# Design review: a nanobody against a bacterial TrpR-like protein

The target was a bacterial TrpR-like protein: MAKTERKERSQALYETILKLKDLDECRKFFEDLCTPTELQSMEQRFDVAVYLQQGLVYLDILEKTGASSATISRVRRSMLEGGAGGVVRDIIIREGLDKKD

The starting nanobody, numbered sequentially along its chain, was: QVQLVETGGGLVQAGGSLRLSCAASGSTFSLLGMGWFRQAPGKEREFVATIALRYGNTYYADSVKGRFTISRDNGKNMVYLQMHSLKPEDTAIYYCAASSSFRIRSPEEADYWGQGTQVTVSS

A model of the two together, with the target as the first chain:
């Protein structure tokens, strides 16, 4: 393996994710591919995204999630300026997780 | 799979209060939303309130907003409906619902139902 920096991007993972049929299958799929720590980290970042959209301050988000201020800042930046255009934010709003009432 | 058991129904005078409870048991890990519906005689089952279990987001039917409060205790797999300022129009069988969706605002969105508990509000 002389060169690893310019590896062609794979689409197979994302195409396979689109085939998941329900919550149980989705959870098991990620459990098969990820360590418990990797899952916990992703789950924490999603919780942070939800609470940011609810308007909670960093201290409250830390209390609820255990996430560091650095993690909270990174998630906020991704949702506002990420290359995906804020897909996570858009889904959170679409699902009604951004407001209480 | 998942069993839902409602308690707390009864007879109460108009203006009174009741608190309904719903206990979930079985394979509850996959539940994302729970809620309450009600059915008066001769009417369709109608939405009352729903809660997203993990994040706590709540939604209410207009007819109960300000009078009813849905809440949860995830450690006990319990959801509650606190009802205040009850009116004769609130008389119905109240059903607990649960789902793998965050919100349950129509009967079609529920995956599981309880057997119901009667609430009767006398004038």
């Amino acid at each position: 393996m002389a060169k690893t920096e310019r590896k062609e991007r794979s689409q197979a993972l994302y195409e396979t994710i689109l085939k998941l049929k329900d919550l149980d299958e989705c959870r098991k799929f990620f459990e098969d591919l990820c360590t418990p720590t990797e899952l916990q980290s992703m789950e924490q970042r999603f919780d942070v995204a939800v609470y940011l959209q609810q308007g909670l301050v960093y201290l409250d988000i830390l209390e609820k999630t255990g996430a560091s201020s650095a993690t909270i800042s990174r998630v906020r930046r991704s949702m506002l300026e990420g290359g995906a255009g804020g897909v996570v934010r858009d889904i959170i709003i679409r699902e009604g997780l951004d407001k209480k009432d | 799979q998942v069993q839902l058991v409602e308690t707390g129904g009864g007879l109460v005078q108009a203006g009174g209060s009741l608190r309904l409870s719903c206990a979930a048991s079985g394979s509850t890990f996959s539940l994302l939303g729970m809620g309450w519906f009600r059915q008066a005689p001769g009417k369709e089952r109608e939405f009352v309130a729903t809660i997203a279990l993990r994040y706590g987001n709540t939604y209410y039917a207009d007819s109960v907003k300000g009078r009813f409060t849905i809440s949860r205790d995830n450690g006990k797999n319990m959801v509650y409906l606190q009802m205040h300022s009850l009116k004769p129009e609130d008389t119905a069988i109240y059903y607990c619902a649960a789902s793998s969706s965050f919100r349950i605002r129509s009967p079609e969105e529920a995956d599981y139902w309880g057997q119901g508990t009667q609430v009767t509000v006398s004038s």

All structures and binding effects described here were computed, not measured.

## Step 1: F29Y/S30I/Y59F

In the binder's CDR1, Phe29 lay against target Arg27 and Ser30 grazed target Leu23. In CDR2, Tyr59 contacted target Gly96 and Asp101 and hydrogen-bonded to the Gly96 backbone.

The combination was predicted to improve binding and became the current lead. Tyr29 kept the Arg27 contact and added a hydrogen bond to target Asp24, while Ile30 stayed peripheral. Phe59 retained its packing without the hydrogen bond, and binder Asn57 gained a bond to target Gln54. The new hydroxyl at position 29 may have helped, but no mutation was tested alone.

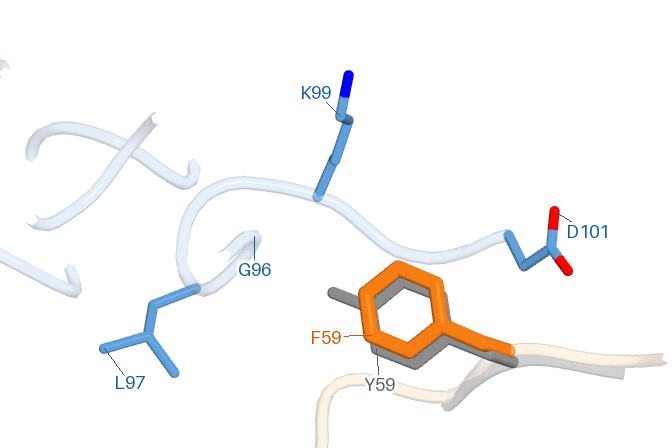
Y59F is shown near target Gly96, Leu97, Lys99 and Asp101, with the old side chain gray, the new one orange and target residues blue. Here and below, any dashes link polar atoms that lie close in one sampled model; the text follows the consensus of the predictions, so the two can differ.

## Step 2: L32I/F59N/F102M

Leu32 in CDR1 touched target Leu23, Phe59 rested against target Gly96 and Asp101, and Phe102 in CDR3 met target Glu95 and Leu97.

This variant ranked far below the current lead and was dropped. It could not be placed reliably on the target, so there were no new contacts to interpret. Removing two aromatic rings from the same region plausibly cost too much packing, although the three effects could not be separated.

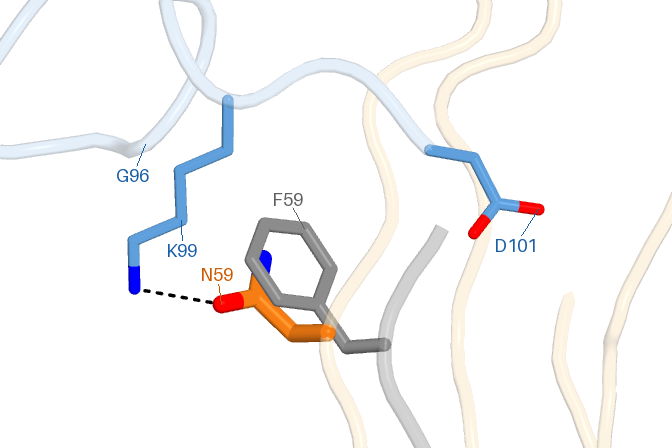
F59N is shown with target Gly96, Lys99 and Asp101.

## Step 3: L32F

This mutation put an aromatic ring in place of the binder's Leu32, whose partner was Leu23 in a target helix.

It was predicted to impair binding and was not kept. Phe32 still touched Leu23, so the contacts did not explain the decline. A bulky, rigid ring may have fitted less well than an aliphatic side chain.

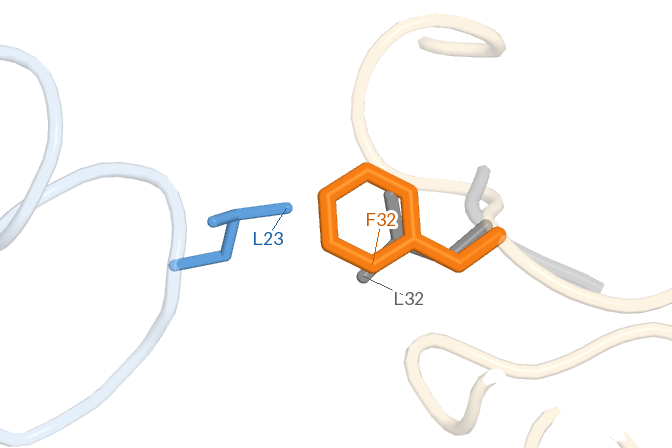
L32F is shown beside target Leu23.

## Step 4: Y55R

Tyr55 in CDR2 nestled against the target's helical Phe46, Asp47, Val50 and Tyr51 and the loop residue Leu97. It also hydrogen-bonded to Asp47.

Arginine was predicted to be severely damaging, and the current lead stood. No dependable binding pose emerged. Although arginine could in principle pair with Asp47, the surroundings were largely hydrophobic, and a flexible charged chain was probably a poor substitute for a flat ring.

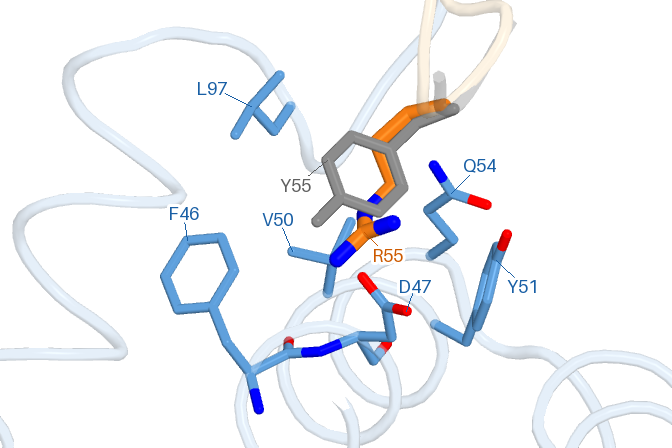
Y55R is overlaid on the earlier design's pose, with target Phe46, Asp47, Val50, Tyr51, Gln54 and Leu97.

## Step 5: I30E/G56S/F102Y

Two of these binder positions were marginal: Ile30 brushed target Leu23 and Asp24, and Gly56 in CDR2 brushed target Lys100. Phe102 sat against target Glu95 and Leu97.

The variant ranked lower and was set aside. Glu30 grazed only Leu23, while Ser56 and Tyr102 kept their predecessors' partners. Such small contact changes gave no clear explanation. An acid near Asp24 or a hydroxyl near Leu97 might have been unfavorable, but neither was isolated.

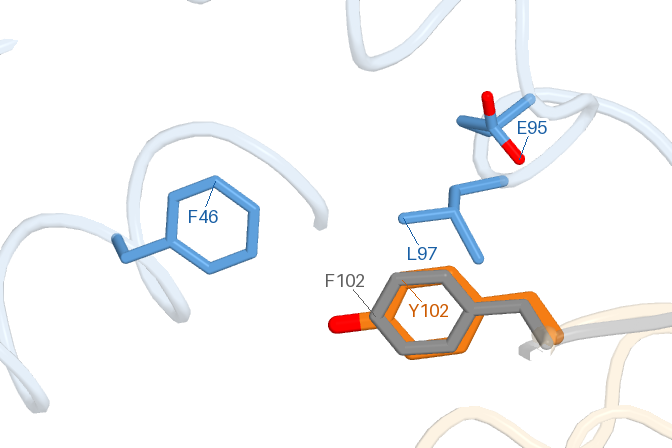
F102Y is shown with target Phe46, Glu95 and Leu97.

## Step 6: R103F

In the current lead, Arg103 of CDR3 made only glancing contact with target Arg94, Glu95 and Gly96.

Phenylalanine was predicted to be advantageous, and this variant took over as the lead. Phe103 settled against Gly96 and Leu97 in the target loop, and binder Phe59 gained contact with target Lys100. The likely benefit was the exchange of a loosely engaged charge for a ring that could cover nonpolar surface. Glycine, having no side chain, lets such a ring approach the backbone closely.

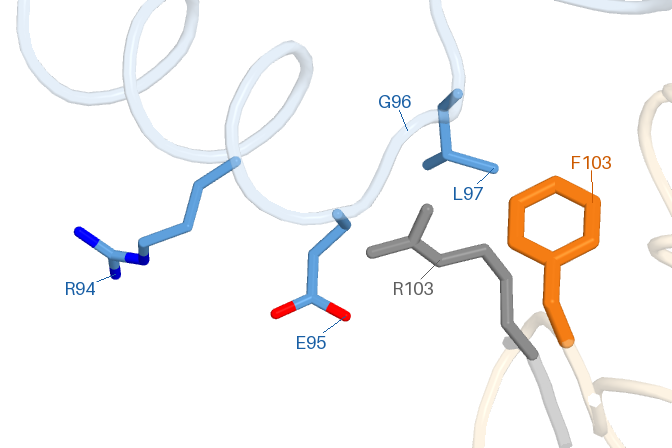
R103F is shown with target Arg94, Glu95, Gly96 and Leu97.

## Step 7: Y29R/Y55D/F59L

Three aromatic binder residues changed together. Tyr29 had engaged target Asp24 and Arg27, Tyr55 had covered the target patch around Phe46, Val50 and Leu97, and Phe59 had lain along target Lys99, Lys100 and Asp101.

The result was far inferior by the score and was discarded. The complex could not be modelled with confidence. Asp55 was a likely contributor, since it would bring a short acid to a hydrophobic patch beside target Asp47, but the other mutations could also have mattered.

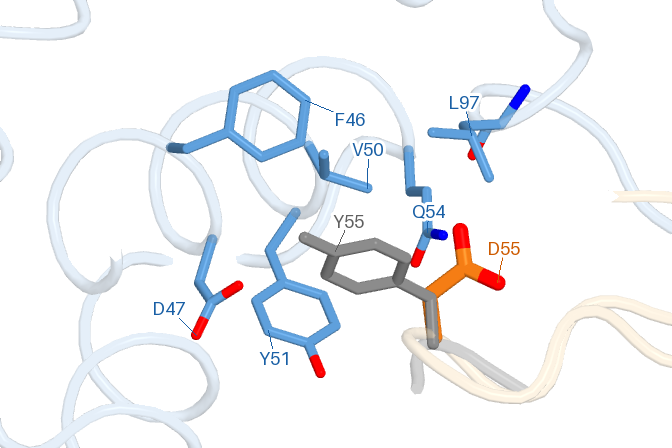
Y55D is overlaid on the earlier design's pose, with target Phe46, Asp47, Val50, Tyr51, Gln54 and Leu97.

## Step 8: Y55H

Histidine offered a smaller, more polar ring in place of binder Tyr55, which bridged the target's Phe46–Tyr51 helix surface and Leu97 and bonded to Asp47.

The mutation was expected to hurt binding, so Tyr55 stayed. His55 preserved the helix contacts and the Asp47 hydrogen bond but no longer reached Leu97. This suggested that a ring could hold the pose, but that the hydrogen bond could not make up for reduced hydrophobic coverage.

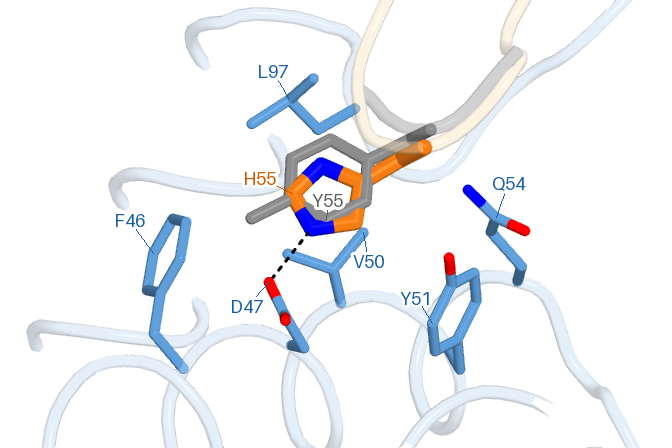
Y55H is shown with target Phe46, Asp47, Val50, Tyr51, Gln54 and Leu97.

## Step 9: Y55F

This mutation removed only the hydroxyl of binder Tyr55, the residue that hydrogen-bonded to target Asp47 while contacting the surrounding hydrophobic patch.

It was predicted to be tolerated, ranking about level with the current lead, which was retained. Phe55 lost the hydrogen bond but kept all the packing, including target Leu97. Together with the histidine result, this implied that the ring's size and hydrophobicity mattered more than the bond.

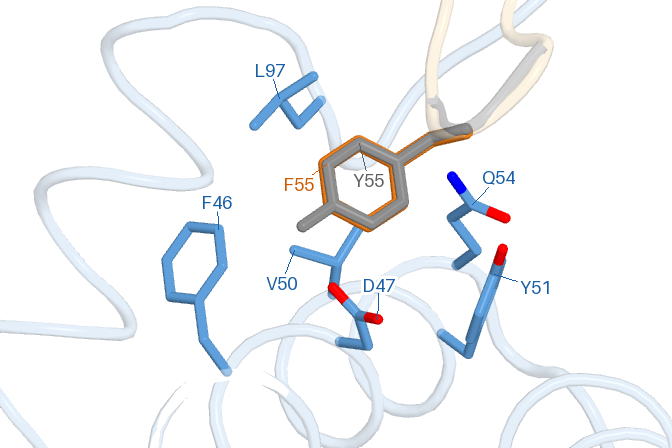
Y55F is shown with target Phe46, Asp47, Val50, Tyr51, Gln54 and Leu97.

## Step 10: L32I/T58P/S101R

Binder Leu32 touched target Leu23, and Thr58 in CDR2 formed a backbone-to-backbone hydrogen bond with target Asp101. Ser101 in CDR3 had no consistent partner.

The variant ranked higher, and all three mutations were carried forward. Ile32 kept Leu23, and Arg101 remained unengaged. Pro58 preserved the backbone bond and added contact with target Lys100. Elsewhere, binder Arg54 gained packing against target Asp47, and binder Asn57 shifted its packing from target Leu97 to Lys100.

Proline may have steadied CDR2 against the target's tail, though its share of the gain was unknown. The presence of L32I here also suggested that the aromatic losses were the greater problem in step 2.

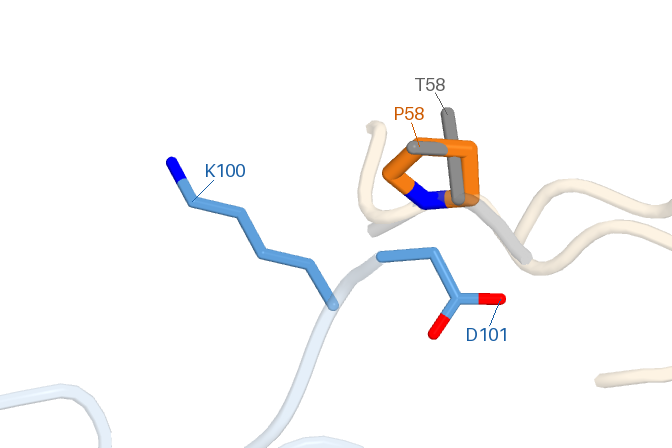
T58P is shown with target Lys100 and Asp101.

## Step 11: I30V/Y55D/S100R

Binder Ile30 skimmed target Leu23 and Asp24, and Ser100 in CDR3 also contacted Leu23. Tyr55 still occupied the hydrophobic patch beside target Asp47.

These mutations were predicted to impair binding greatly and were not adopted. No credible pose was obtained. Y55D had now appeared in two such variants, which made it the main suspect, although a large, charged Arg100 might also have crowded target Leu23.

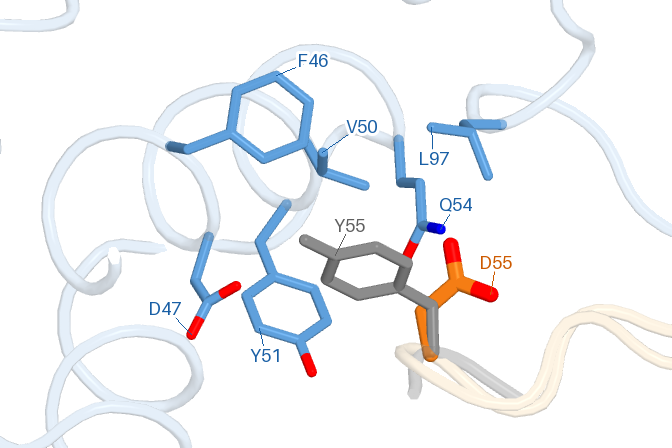
Y55D is overlaid on the earlier design's pose, with target Phe46, Asp47, Val50, Tyr51, Gln54 and Leu97.

## Step 12: P58Y

The binder's Pro58 rested against target Lys100 and shared a backbone hydrogen bond with target Asp101.

Tyrosine left predicted binding essentially unchanged, and Pro58 remained in the lead. Tyr58 kept both interactions and added packing against Asp101, while binder Arg54 lost its packing against target Asp47. Threonine, proline and tyrosine all supported the backbone bond, so this position appeared permissive, with no special need for proline's rigidity.

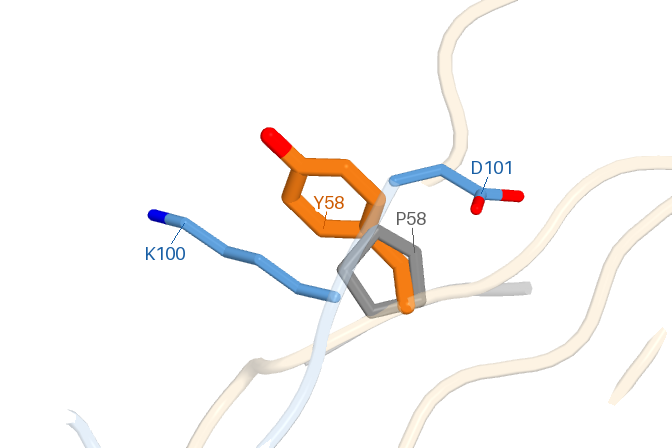
P58Y is shown with target Lys100 and Asp101.

## Step 13: Y29S/F59Y/F102L

Binder Tyr29 hydrogen-bonded to target Asp24 and held target Arg27 through packing and a backbone hydrogen bond. Phe59 lay along target Lys99 to Asp101, and Phe102 touched target Glu95 and Leu97.

The variant ranked much lower and was rejected. Ser29 had no lasting contact, and Leu102 kept only Leu97. Tyr59 regained its bond to the target's Gly96 backbone but left Lys100. Binder Asn57 traded target Lys100 for Gln54 and Leu97, and framework Lys65 lost its salt bridge to target Asp101. Shrinking the side chains at 29 and 102 plausibly outweighed the new hydrogen bonds, though the causes remained entangled.

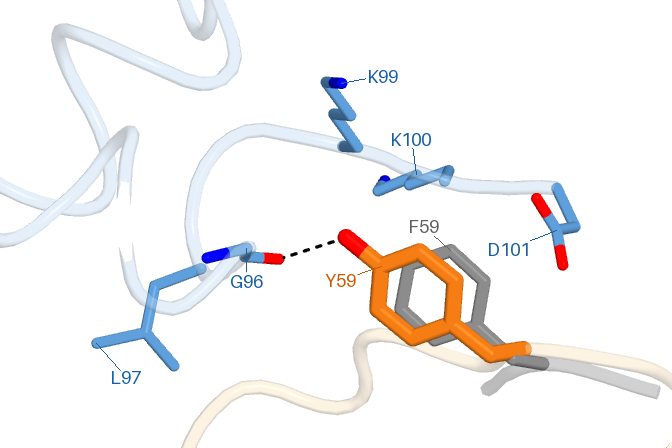
F59Y is shown with target Gly96, Leu97, Lys99, Lys100 and Asp101.

## Step 14: I32V

This mutation trimmed one carbon from binder Ile32, which leaned on target Leu23.

The score rated it about equal to the current lead, so Ile32 was kept. Val32 made only slight contact with Leu23. Close packing there apparently contributed little, and, given step 3, the position seemed to accept a smaller side chain more readily than a larger one.

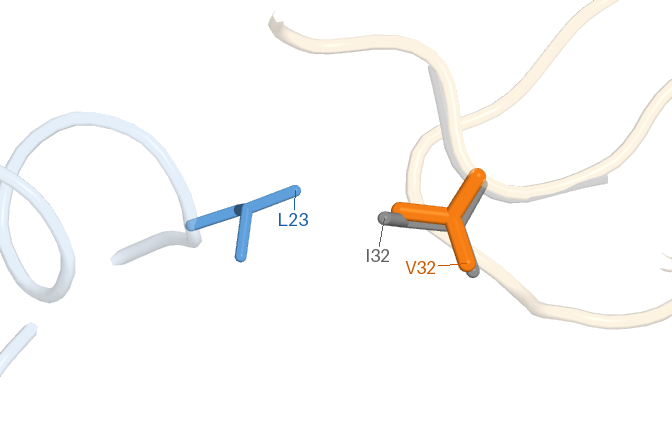
I32V is shown beside target Leu23.

## Step 15: Y29E/R54T/N57F

Binder Tyr29 engaged target Asp24 and Arg27, and Arg54 in CDR2 formed a salt bridge with target Asp47. Asn57 hydrogen-bonded to the backbone of target Leu97 and Lys99 and touched Lys100.

The set was predicted to be damaging, leaving the current lead in place. Glu29 put a negative charge near Asp24, and Thr54 disengaged. Phe57 found packing against target Val50, Tyr51, Gln54 and Leu97 but gave up the backbone bonds. Binder Tyr55 also lost target Phe46, and both Pro58 and framework Tyr60 lost interactions with target Asp101. The added hydrophobic contact probably could not offset the repulsion and lost polar pairing, but no single mutation could be blamed.

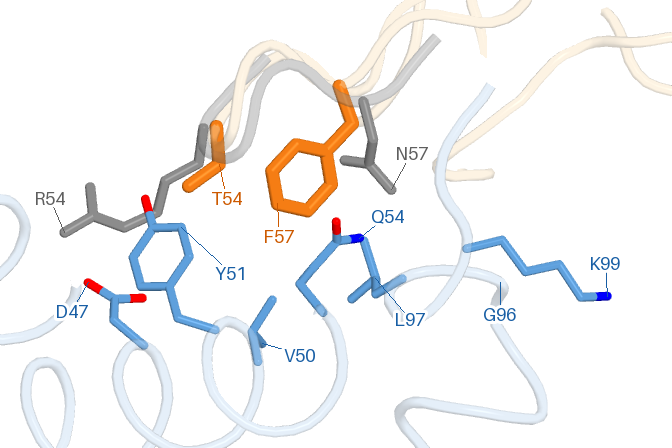
N57F and R54T are shown with target Asp47, Val50, Tyr51, Gln54, Gly96, Leu97 and Lys99.

## Step 16: N57D

An acid of nearly identical shape replaced binder Asn57, which bonded to the target's Leu97 and Lys99 backbone and contacted Lys100.

This was expected to hurt binding substantially and was not retained. Asp57 hydrogen-bonded to target Gln54 instead of the loop, and binder Phe59 lost target Lys100. Asparagine's amide can donate hydrogen bonds to backbone carbonyls, whereas aspartate's carboxylate can only accept them. That difference likely loosened the hold on the loop, despite the target lysines nearby.

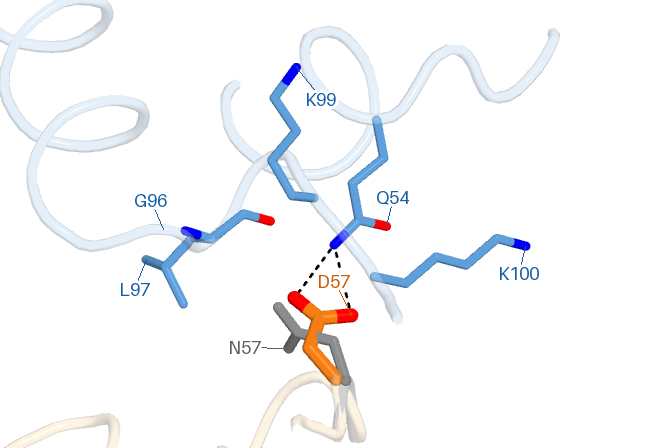
N57D is shown with target Gln54, Gly96, Leu97, Lys99 and Lys100.

## Step 17: Y55K

Lysine replaced binder Tyr55 at its site against target Phe46, Asp47, Val50, Tyr51 and Leu97.

The variant ranked far lower, and the current lead was unchanged. As with arginine, no trustworthy pose was found. A charge complementary to target Asp47 again seemed unable to replace aromatic packing.

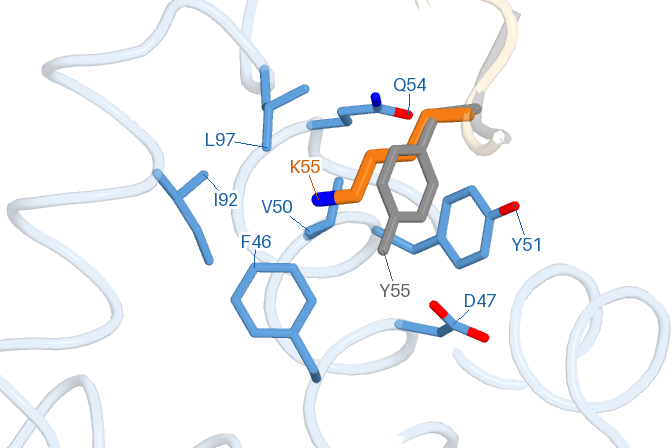
Y55K is overlaid on the earlier design's pose, with target Phe46, Asp47, Val50, Tyr51, Gln54, Ile92 and Leu97.

## The best design and what the target wants

The best design, from step 10, carried F29Y/S30I/L32I/T58P/Y59F/S101R/R103F: QVQLVETGGGLVQAGGSLRLSCAASGSTYILIGMGWFRQAPGKEREFVATIALRYGNPFYADSVKGRFTISRDNGKNMVYLQMHSLKPEDTAIYYCAASSRFFIRSPEEADYWGQGTQVTVSS

It ranked far above the starting nanobody, and its interface was predicted with confidence.

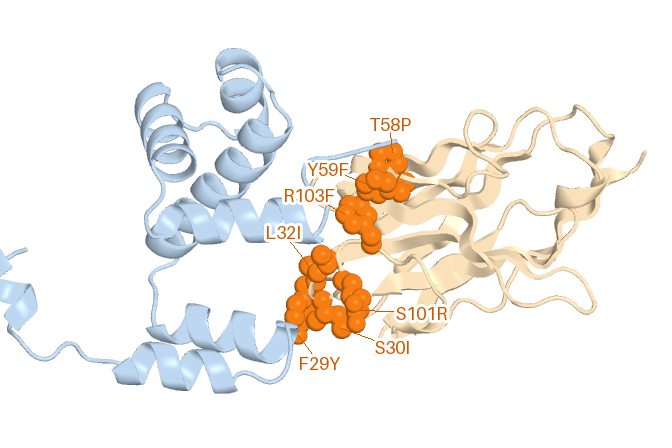
The final complex is shown with the target pale blue, the binder pale orange and the side chains that differ from the start as orange spheres.

The predictions favored a hydrophobic aromatic ring at binder position 55, either tyrosine or phenylalanine, covering target Phe46, Val50, Tyr51 and Leu97. Beside it, binder Arg54 paired with target Asp47. They also favored asparagine at 57, bonding to the target loop's backbone, and phenylalanine at 103 against target Gly96 and Leu97.

Further support came from binder Tyr29 at target Asp24 and Arg27, Phe102 at target Glu95 and Leu97, and Phe59 along the target's tail, where framework Tyr60 and Lys65 also held target Asp101. These assignments were less certain, as none was mutated alone. Binder position 58 accepted proline or tyrosine, and position 32 suited a modest aliphatic side chain.

The predictions argued most strongly against a charge at binder position 55 or aspartate at 57, and also against histidine at 55 and phenylalanine at 32. On evidence from combined mutations, they also disfavored an acid facing target Asp24 and the loss of the rings at binder positions 29, 59 and 102.